# Designing an antibody Fv against a bacterial replication protein

## The sequences and the site

The target, a bacterial replication protein or possibly one domain of it: MSSYEYQSVMNNTKWQEIRNAMNDCSINTIWRIQNFKTKYISNWDGDWFYHFKGNYKSIEWLEIKIENLEEKDQLINILRTINVPGEAKGDVIKVYGYVQNSNSVNYL

The starting antibody, with its heavy and light variable domains: VH: QVQLVQSGAEVKKPGASVKVSCKAFGYTLTKYWIHWVRQAPGQGLEWVGWIYPTFDVTNYAQKFQGRVTMTRDTSISTAYMELSRLRSDDTAVYYCARSKNKLSPLDIWGQGTMVTVSS VL: DIQMTQSPSSVSASVGDRVTIACRASESVGKHVNWYQQRPGKAPQLLIYAATKLSSGVPSRFSGSGSGTDFTLTINSLQPEDFATYYCQQAYYSLWTFGGGTKLEIK

Structure prediction before any mutation:
Amino acid sequence: MSSYEYQSVMNNTKWQEIRNAMNDCSINTIWRIQNFKTKYISNWDGDWFYHFKGNYKSIEWLEIKIENLEEKDQLINILRTINVPGEAKGDVIKVYGYVQNSNSVNYL
Amino acid sequence: QVQLVQSGAEVKKPGASVKVSCKAFGYTLTKYWIHWVRQAPGQGLEWVGWIYPTFDVTNYAQKFQGRVTMTRDTSISTAYMELSRLRSDDTAVYYCARSKNKLSPLDIWGQGTMVTVSS
Amino acid sequence: DIQMTQSPSSVSASVGDRVTIACRASESVGKHVNWYQQRPGKAPQLLIYAATKLSSGVPSRFSGSGSGTDFTLTINSLQPEDFATYYCQQAYYSLWTFGGGTKLEIK
């Protein structure tokens, strides 16, 4: 039986940089998070400034959904400037708050 | 030919609900955010909230939280605002207006819908 | 919530006058301030966006300036059609707010 141990791979500064960057850009996005302890997944939300703040240590992952796939590379470039662990699939970019200790950490 | 056309005037009693429609012509409804802004007689503009029709995601001014619901039907290019538990101070012209993104201005406005709440 | 404070609340002026309307945000909004014109009985219309940029079809006698917290709308050489109410609005914070309006009246 394998034991699942997790490491935090983000800090409050990087989460705040995501918040500011998404609030400041013109790309239309929505987001949701999974809580690390409860595993609850939030509803999709379009408000970065007032709703994506605080409680960052509780974020297992953040998903960012884009409307226009033509803007995906531009969004990834913004996130690369912040240097965040994550992956992109289709119209969703996932940013990890925690990963399993045994896993290598992939960056965007 | 880009325009937003709203439903007609409504007269309601206190405690009732009203649902105002906003139909988009000449553009794709899901490419723009739809905002609702109201104006009481002789007063200024007050932002009520927005809906992002592509993802059916909403955000409301705190004053209206719990009383307002914004929806859309993309098959008929129409956004809606429903306001419940009406009070006399909800008497206003309700406008819909669009923006390209969360930083963009309200470039096209509907003609307004007068909602009168009286006993 | 971000307060947008307009001054004056009203102004009387004559055709040909220069009018300046001020708008102050309670916190920095960068350049994300829009100005709307509302003629009596009509819906508002976009006049200025991003603090300084004229909307399509807006005459060059209108200009906007400012950034951060202090913003100005200027109308050079007033015309009869300019007698209306003007609203500033911040679009930086997701809970959008309008200024209280400035009514421009014929003297």

Residues are numbered sequentially along each chain, not by an antibody numbering scheme. Nothing here is measured: the structures and all effects on binding are computed predictions.

The site spans three stretches of the target. Met22 to Ile30 meets all three heavy CDR loops and light Tyr92. The loop from Trp44 to His51 presents acidic Asp47 and aromatic Phe49 and Tyr50 to CDR-L3, and also borders CDR-H2. Lys65 to Glu67 lies against CDR-H2.

Each variant is made from, and compared with, the baseline, meaning the best design so far.

## CDR-H3 and CDR-L3

What does heavy Leu103Arg do?

Result: Predicted affinity is far lower, and leucine stays. Heavy Leu103 only grazes target Asn23 through Ser26, yet with arginine the antibody cannot be placed reliably on the target. Although target Asp24 offers an opposite charge, a long, charged side chain may not fit here.

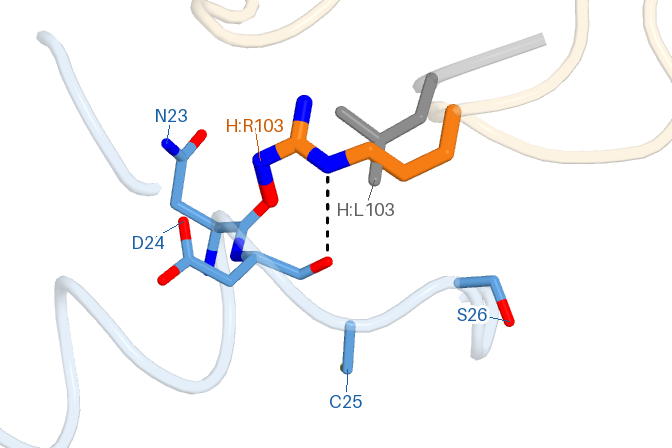
Heavy Leu103Arg beside target Asn23 to Ser26, with the old side chain gray, the new one orange and target residues blue. Each close-up shows one of several predicted models, with close polar atoms joined by dashes; the description keeps to bonds found in a majority of the models.

How does light Ser94Thr compare with the baseline?

Result: The variant has lower predicted affinity and is set aside. Serine donates a hydrogen bond to target Asp47. Threonine keeps that bond and also presses against the aspartate, so its added methyl group may be crowding the site. More contact is not always a gain.

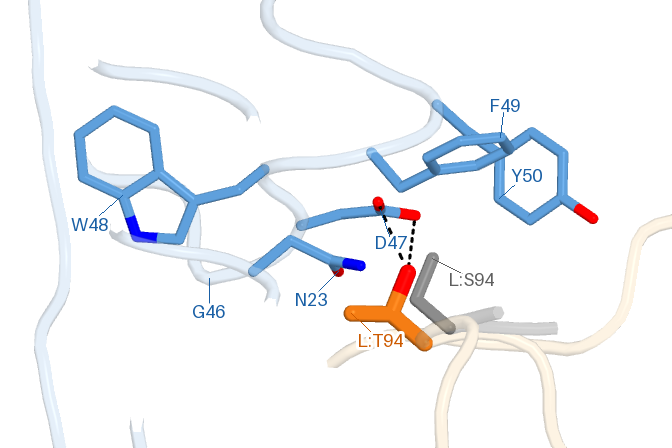
Light Ser94Thr with target Asp47 and its neighbours, including Gly46, Phe49 and Tyr50.

What follows from light Tyr93Asn?

Result: Predicted affinity falls sharply, so tyrosine is retained. Its ring rests against target Phe49 and Tyr50, while the asparagine variant has no dependable modelled arrangement. A small polar amide probably cannot replace the broad surface that a ring offers to other rings.

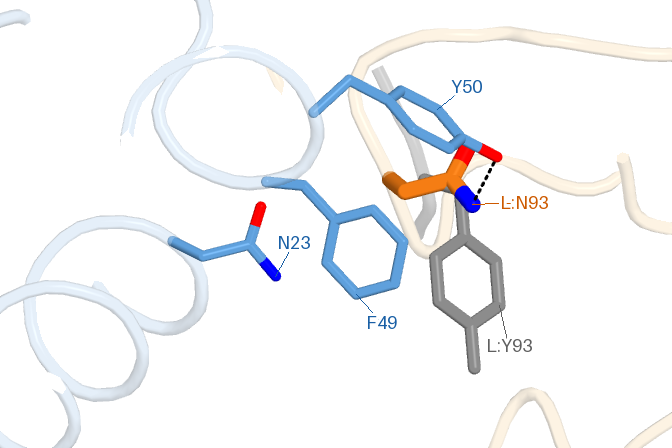
Light Tyr93Asn near target Asn23, Phe49 and Tyr50.

## CDR-H2 and the target around Glu67

What happens with heavy Phe55Tyr?

Result: Much lower predicted affinity rules this change out. Phenylalanine nestles against target Ile30, Lys65, Ile66 and Glu67, but with tyrosine the position of the antibody becomes uncertain. The only addition is a hydroxyl at the ring's tip, which may lack room or a suitable hydrogen-bond partner.

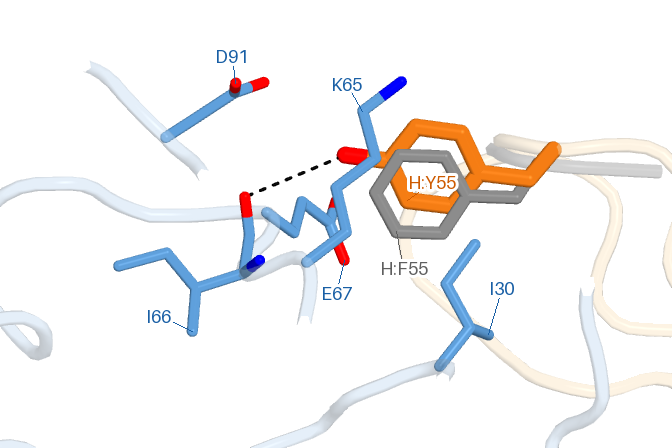
Heavy Phe55Tyr among target Ile30, Lys65, Ile66, Glu67 and Asp91.

And heavy Phe55Glu, at the same position?

Result: Predicted affinity is about the same, and the baseline keeps phenylalanine. Glutamate still touches target Ile30 and exchanges the ring's other contacts for a salt bridge to target Lys65. Nearby, heavy Tyr52 gives up its hydrogen bond to target Glu67 and bonds to the backbone of target Asn28 and Thr29. These gains and losses plausibly cancel. Since a flexible, charged residue is tolerated, tyrosine's trouble seems to lie in its rigid shape more than in polarity alone.

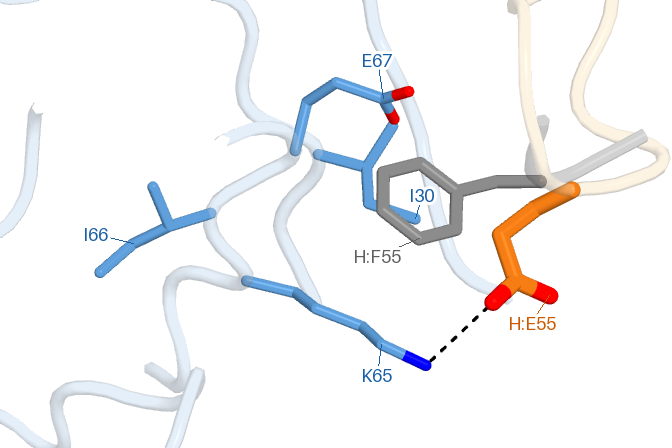
Heavy Phe55Glu with target Ile30, Lys65, Ile66 and Glu67.

What is the effect of heavy Thr54Tyr?

Result: Predicted affinity is higher, and this variant becomes the baseline. Both residues lie against target Glu67, and the ring may cover that side chain more fully than threonine can. The gain comes even though heavy Tyr52 loses its hydrogen bond to target Glu67 and heavy Val57 loses touch with target Asp45.

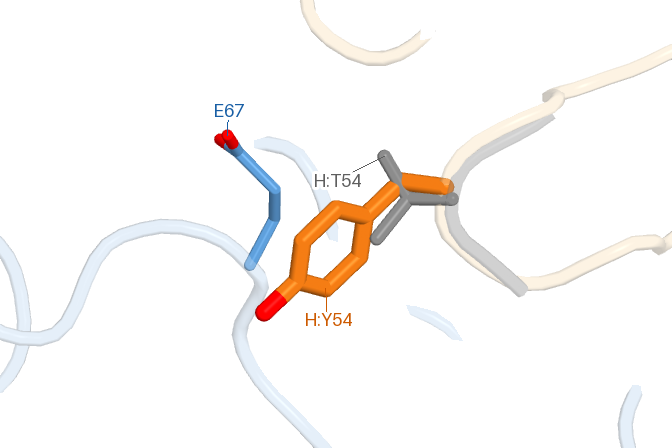
Heavy Thr54Tyr next to target Glu67.

## Around target Ser26, Asp47 and Asp24

How does heavy Asn101Ile fare?

Result: It is far lower in predicted affinity and is dropped. Asparagine sits against target Ser26, whereas isoleucine leaves the complex without a reliable structure. A branched hydrocarbon may suit this polar spot poorly. It might also distort CDR-H3, whose flanking Lys100 and Lys102 both hydrogen-bond to the target.

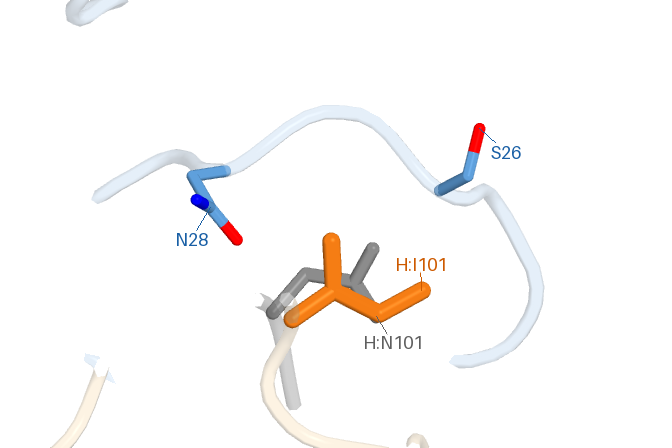
Heavy Asn101Ile beside target Ser26 and Asn28.

What does light Ser94Leu do?

Result: The change lowers predicted affinity, so serine remains. Leucine touches target Asp47 but cannot make serine's side-chain hydrogen bond. Heavy-chain contacts also shift: Tyr52 regains its bond to target Glu67, and Leu103 trades target Asp24 for Ser26. Taken with the threonine variant, this suggests that extra bulk at light position 94 is unwelcome whether or not a hydroxyl is present.

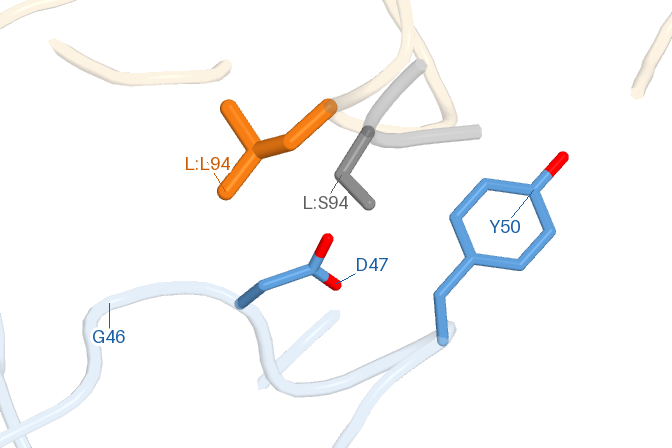
Light Ser94Leu with target Gly46, Asp47 and Tyr50.

What comes of light Gly30Lys?

Result: Predicted affinity rises, and the change joins heavy Thr54Tyr in the baseline. Glycine at this CDR-L1 position makes no lasting contact with the target. Lysine reaches target Asp24 and forms a salt bridge. The likely benefit is a new charge pair obtained without giving up an existing contact.

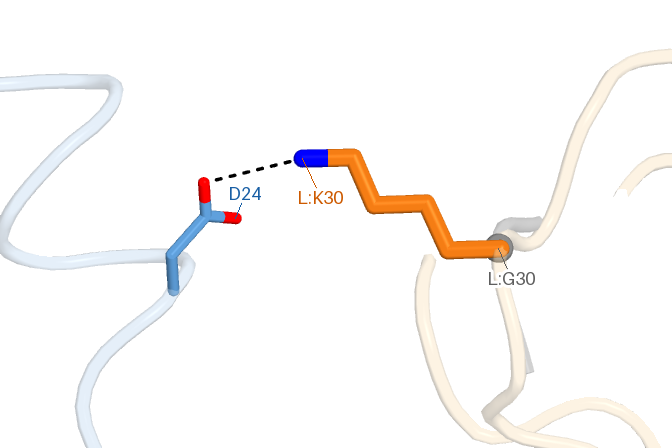
Light Gly30Lys and target Asp24.

## CDR-L3 and the target's aromatic pair

How does light Tyr93Phe compare?

Result: There is little difference in predicted affinity, and the baseline is unchanged. Phenylalanine lies against target Phe49 and Tyr50 as tyrosine does, although heavy Leu103 loses contact with target Asp24. Set beside the asparagine variant, this suggests that the ring matters and its hydroxyl is dispensable.

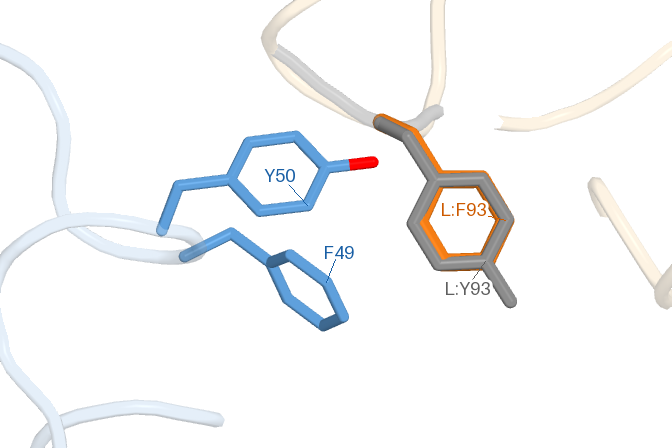
Light Tyr93Phe beside target Phe49 and Tyr50.

What happens when light Tyr92Arg + Tyr93Phe + Leu95Gln are made together?

Result: The combination gives higher predicted affinity, and all three changes enter the baseline. Light Tyr92 touches and hydrogen-bonds to target Asp24; arginine instead forms a salt bridge with it, along with a backbone hydrogen bond to target Asn23. Light Phe93 keeps the contacts with target Phe49 and Tyr50, and light Gln95 leans on that Tyr50 as leucine does. Elsewhere, heavy Val57 shifts from target Trp44 to Asp45, and heavy Asn59 sits less closely against target Asp47.

The added charge pairing is a plausible explanation, but no single change can take the credit. Only Tyr93Phe has been tried alone, and it is neutral in that setting.

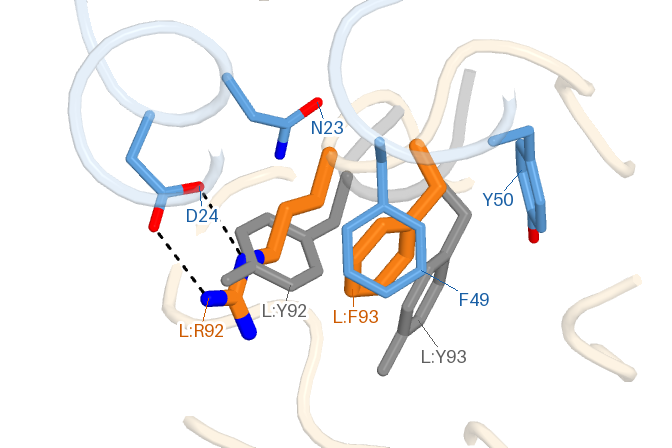
Light Tyr92Arg + Tyr93Phe with target Asn23, Asp24, Phe49 and Tyr50.

## Packing positions and the rim of the interface

What is the effect of heavy Leu103Ile?

Result: Predicted affinity is lower, and leucine is kept. In this baseline, leucine fits against target Asp24 and Cys25, while isoleucine only skims the stretch from Asn23 to Ser26. The two side chains are equal in size, but isoleucine branches closer to the backbone. With arginine also disfavored, the position appears to need leucine's shape as well as its nonpolar character.

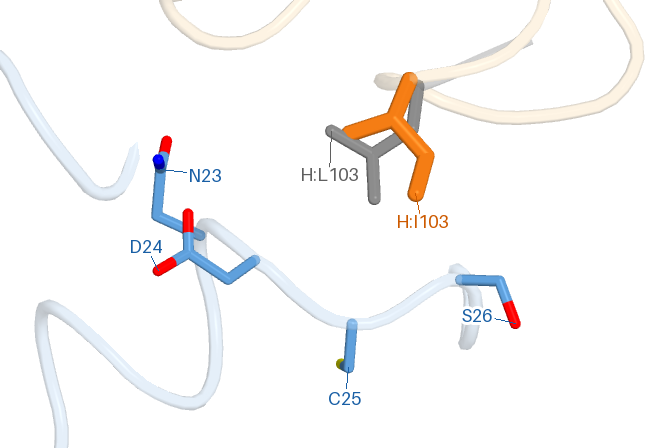
Heavy Leu103Ile beside target Asn23, Asp24, Cys25 and Ser26.

What does heavy Leu29Phe do?

Result: Predicted affinity holds about level, and the change is not carried forward. Neither residue at this CDR-H1 position makes a persistent contact with the target, which probably explains why the larger ring makes so little difference.

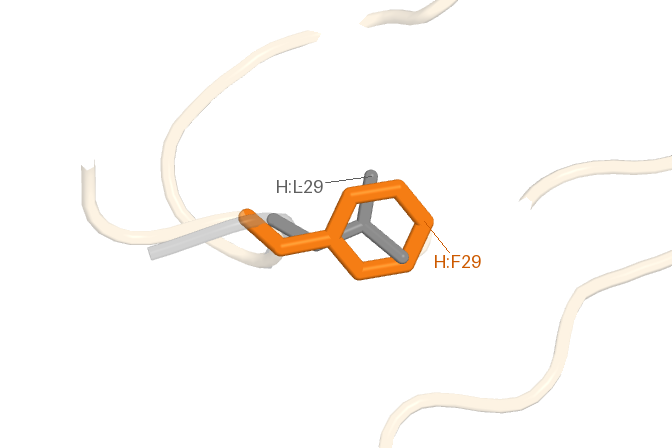
Heavy Leu29Phe, with no target residue close enough to be drawn.

How does light Gln95Pro fare?

Result: With proline, predicted affinity is lower, so glutamine stays. Glutamine rests on target Tyr50, but proline does not keep hold of the target, and light Phe93 loses its own contact with Tyr50. Proline restricts the backbone and may reshape CDR-L3, which would explain why the loss spreads to a nearby residue.

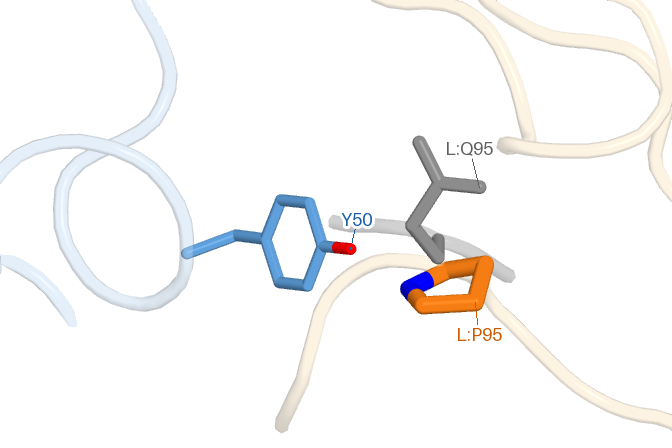
Light Gln95Pro near target Tyr50.

What follows from heavy Tyr52Leu + heavy Ser99Thr + light Lys31Asn?

Result: Predicted affinity is essentially unchanged, and the baseline stands. Heavy Tyr52 hydrogen-bonds to target Asn28 and lies against both Asn28 and Glu67, whereas leucine merely brushes target Ile30. Heavy position 99 and light position 31 have no stable target contact before or after. The contacts do not explain why losing the tyrosine costs so little: it may be dispensable, or the other changes may compensate.

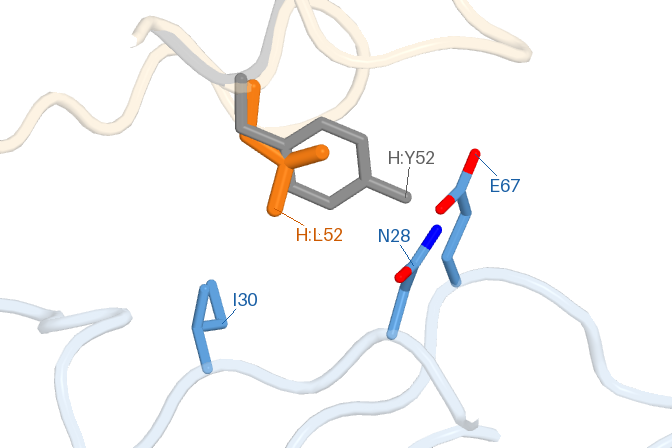
Heavy Tyr52Leu with target Asn28, Ile30 and Glu67.

## The whole interface

The best design carries heavy Thr54Tyr and light Gly30Lys + Tyr92Arg + Tyr93Phe + Leu95Gln. Its predicted affinity is far higher than that of the starting antibody, and its interface is modelled with confidence.

Its sequence: VH: QVQLVQSGAEVKKPGASVKVSCKAFGYTLTKYWIHWVRQAPGQGLEWVGWIYPYFDVTNYAQKFQGRVTMTRDTSISTAYMELSRLRSDDTAVYYCARSKNKLSPLDIWGQGTMVTVSS VL: DIQMTQSPSSVSASVGDRVTIACRASESVKKHVNWYQQRPGKAPQLLIYAATKLSSGVPSRFSGSGSGTDFTLTINSLQPEDFATYYCQQARFSQWTFGGGTKLEIK

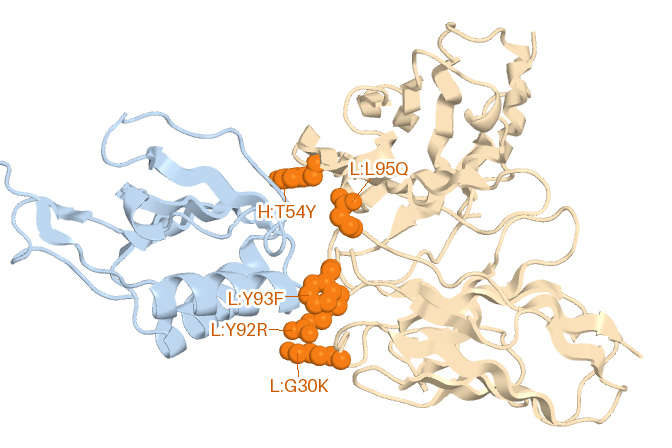
The whole final complex, with the target pale blue, the antibody pale orange and the side chains that differ from the start as orange spheres.

## What this target wants from a binder

The predictions favor positive charge around target Asp24. Light Lys30 supplies it and helps as a single change. Light Arg92 pairs with the same aspartate, though its support comes only from a combination.

They also favor aromatic surface in two places. Facing target Phe49 and Tyr50, light position 93 can be phenylalanine or tyrosine, with glutamine or leucine at light 95 maintaining contact with Tyr50. Beside target Glu67, tyrosine is preferred to threonine at heavy 54. Phenylalanine suits heavy 55, where glutamate paired with target Lys65 does about as well.

Along target Asp24 to Ser26, the predictions favor keeping polar Asn101 and nonpolar Leu103 in the heavy chain. Beside target Asp47, they favor a small serine at light 94. Heavy Trp33, Asn59, Lys100 and Lys102 provide modelled hydrogen bonds, but no variant tests them.

The changes to avoid most are arginine at heavy 103, isoleucine at heavy 101, tyrosine at heavy 55 and asparagine at light 93. Predicted affinity also drops, less steeply, with isoleucine at heavy 103, threonine or leucine at light 94, and proline at light 95. Several of these swaps look conservative, so at these positions a side chain should be chosen for its shape as well as its chemical class.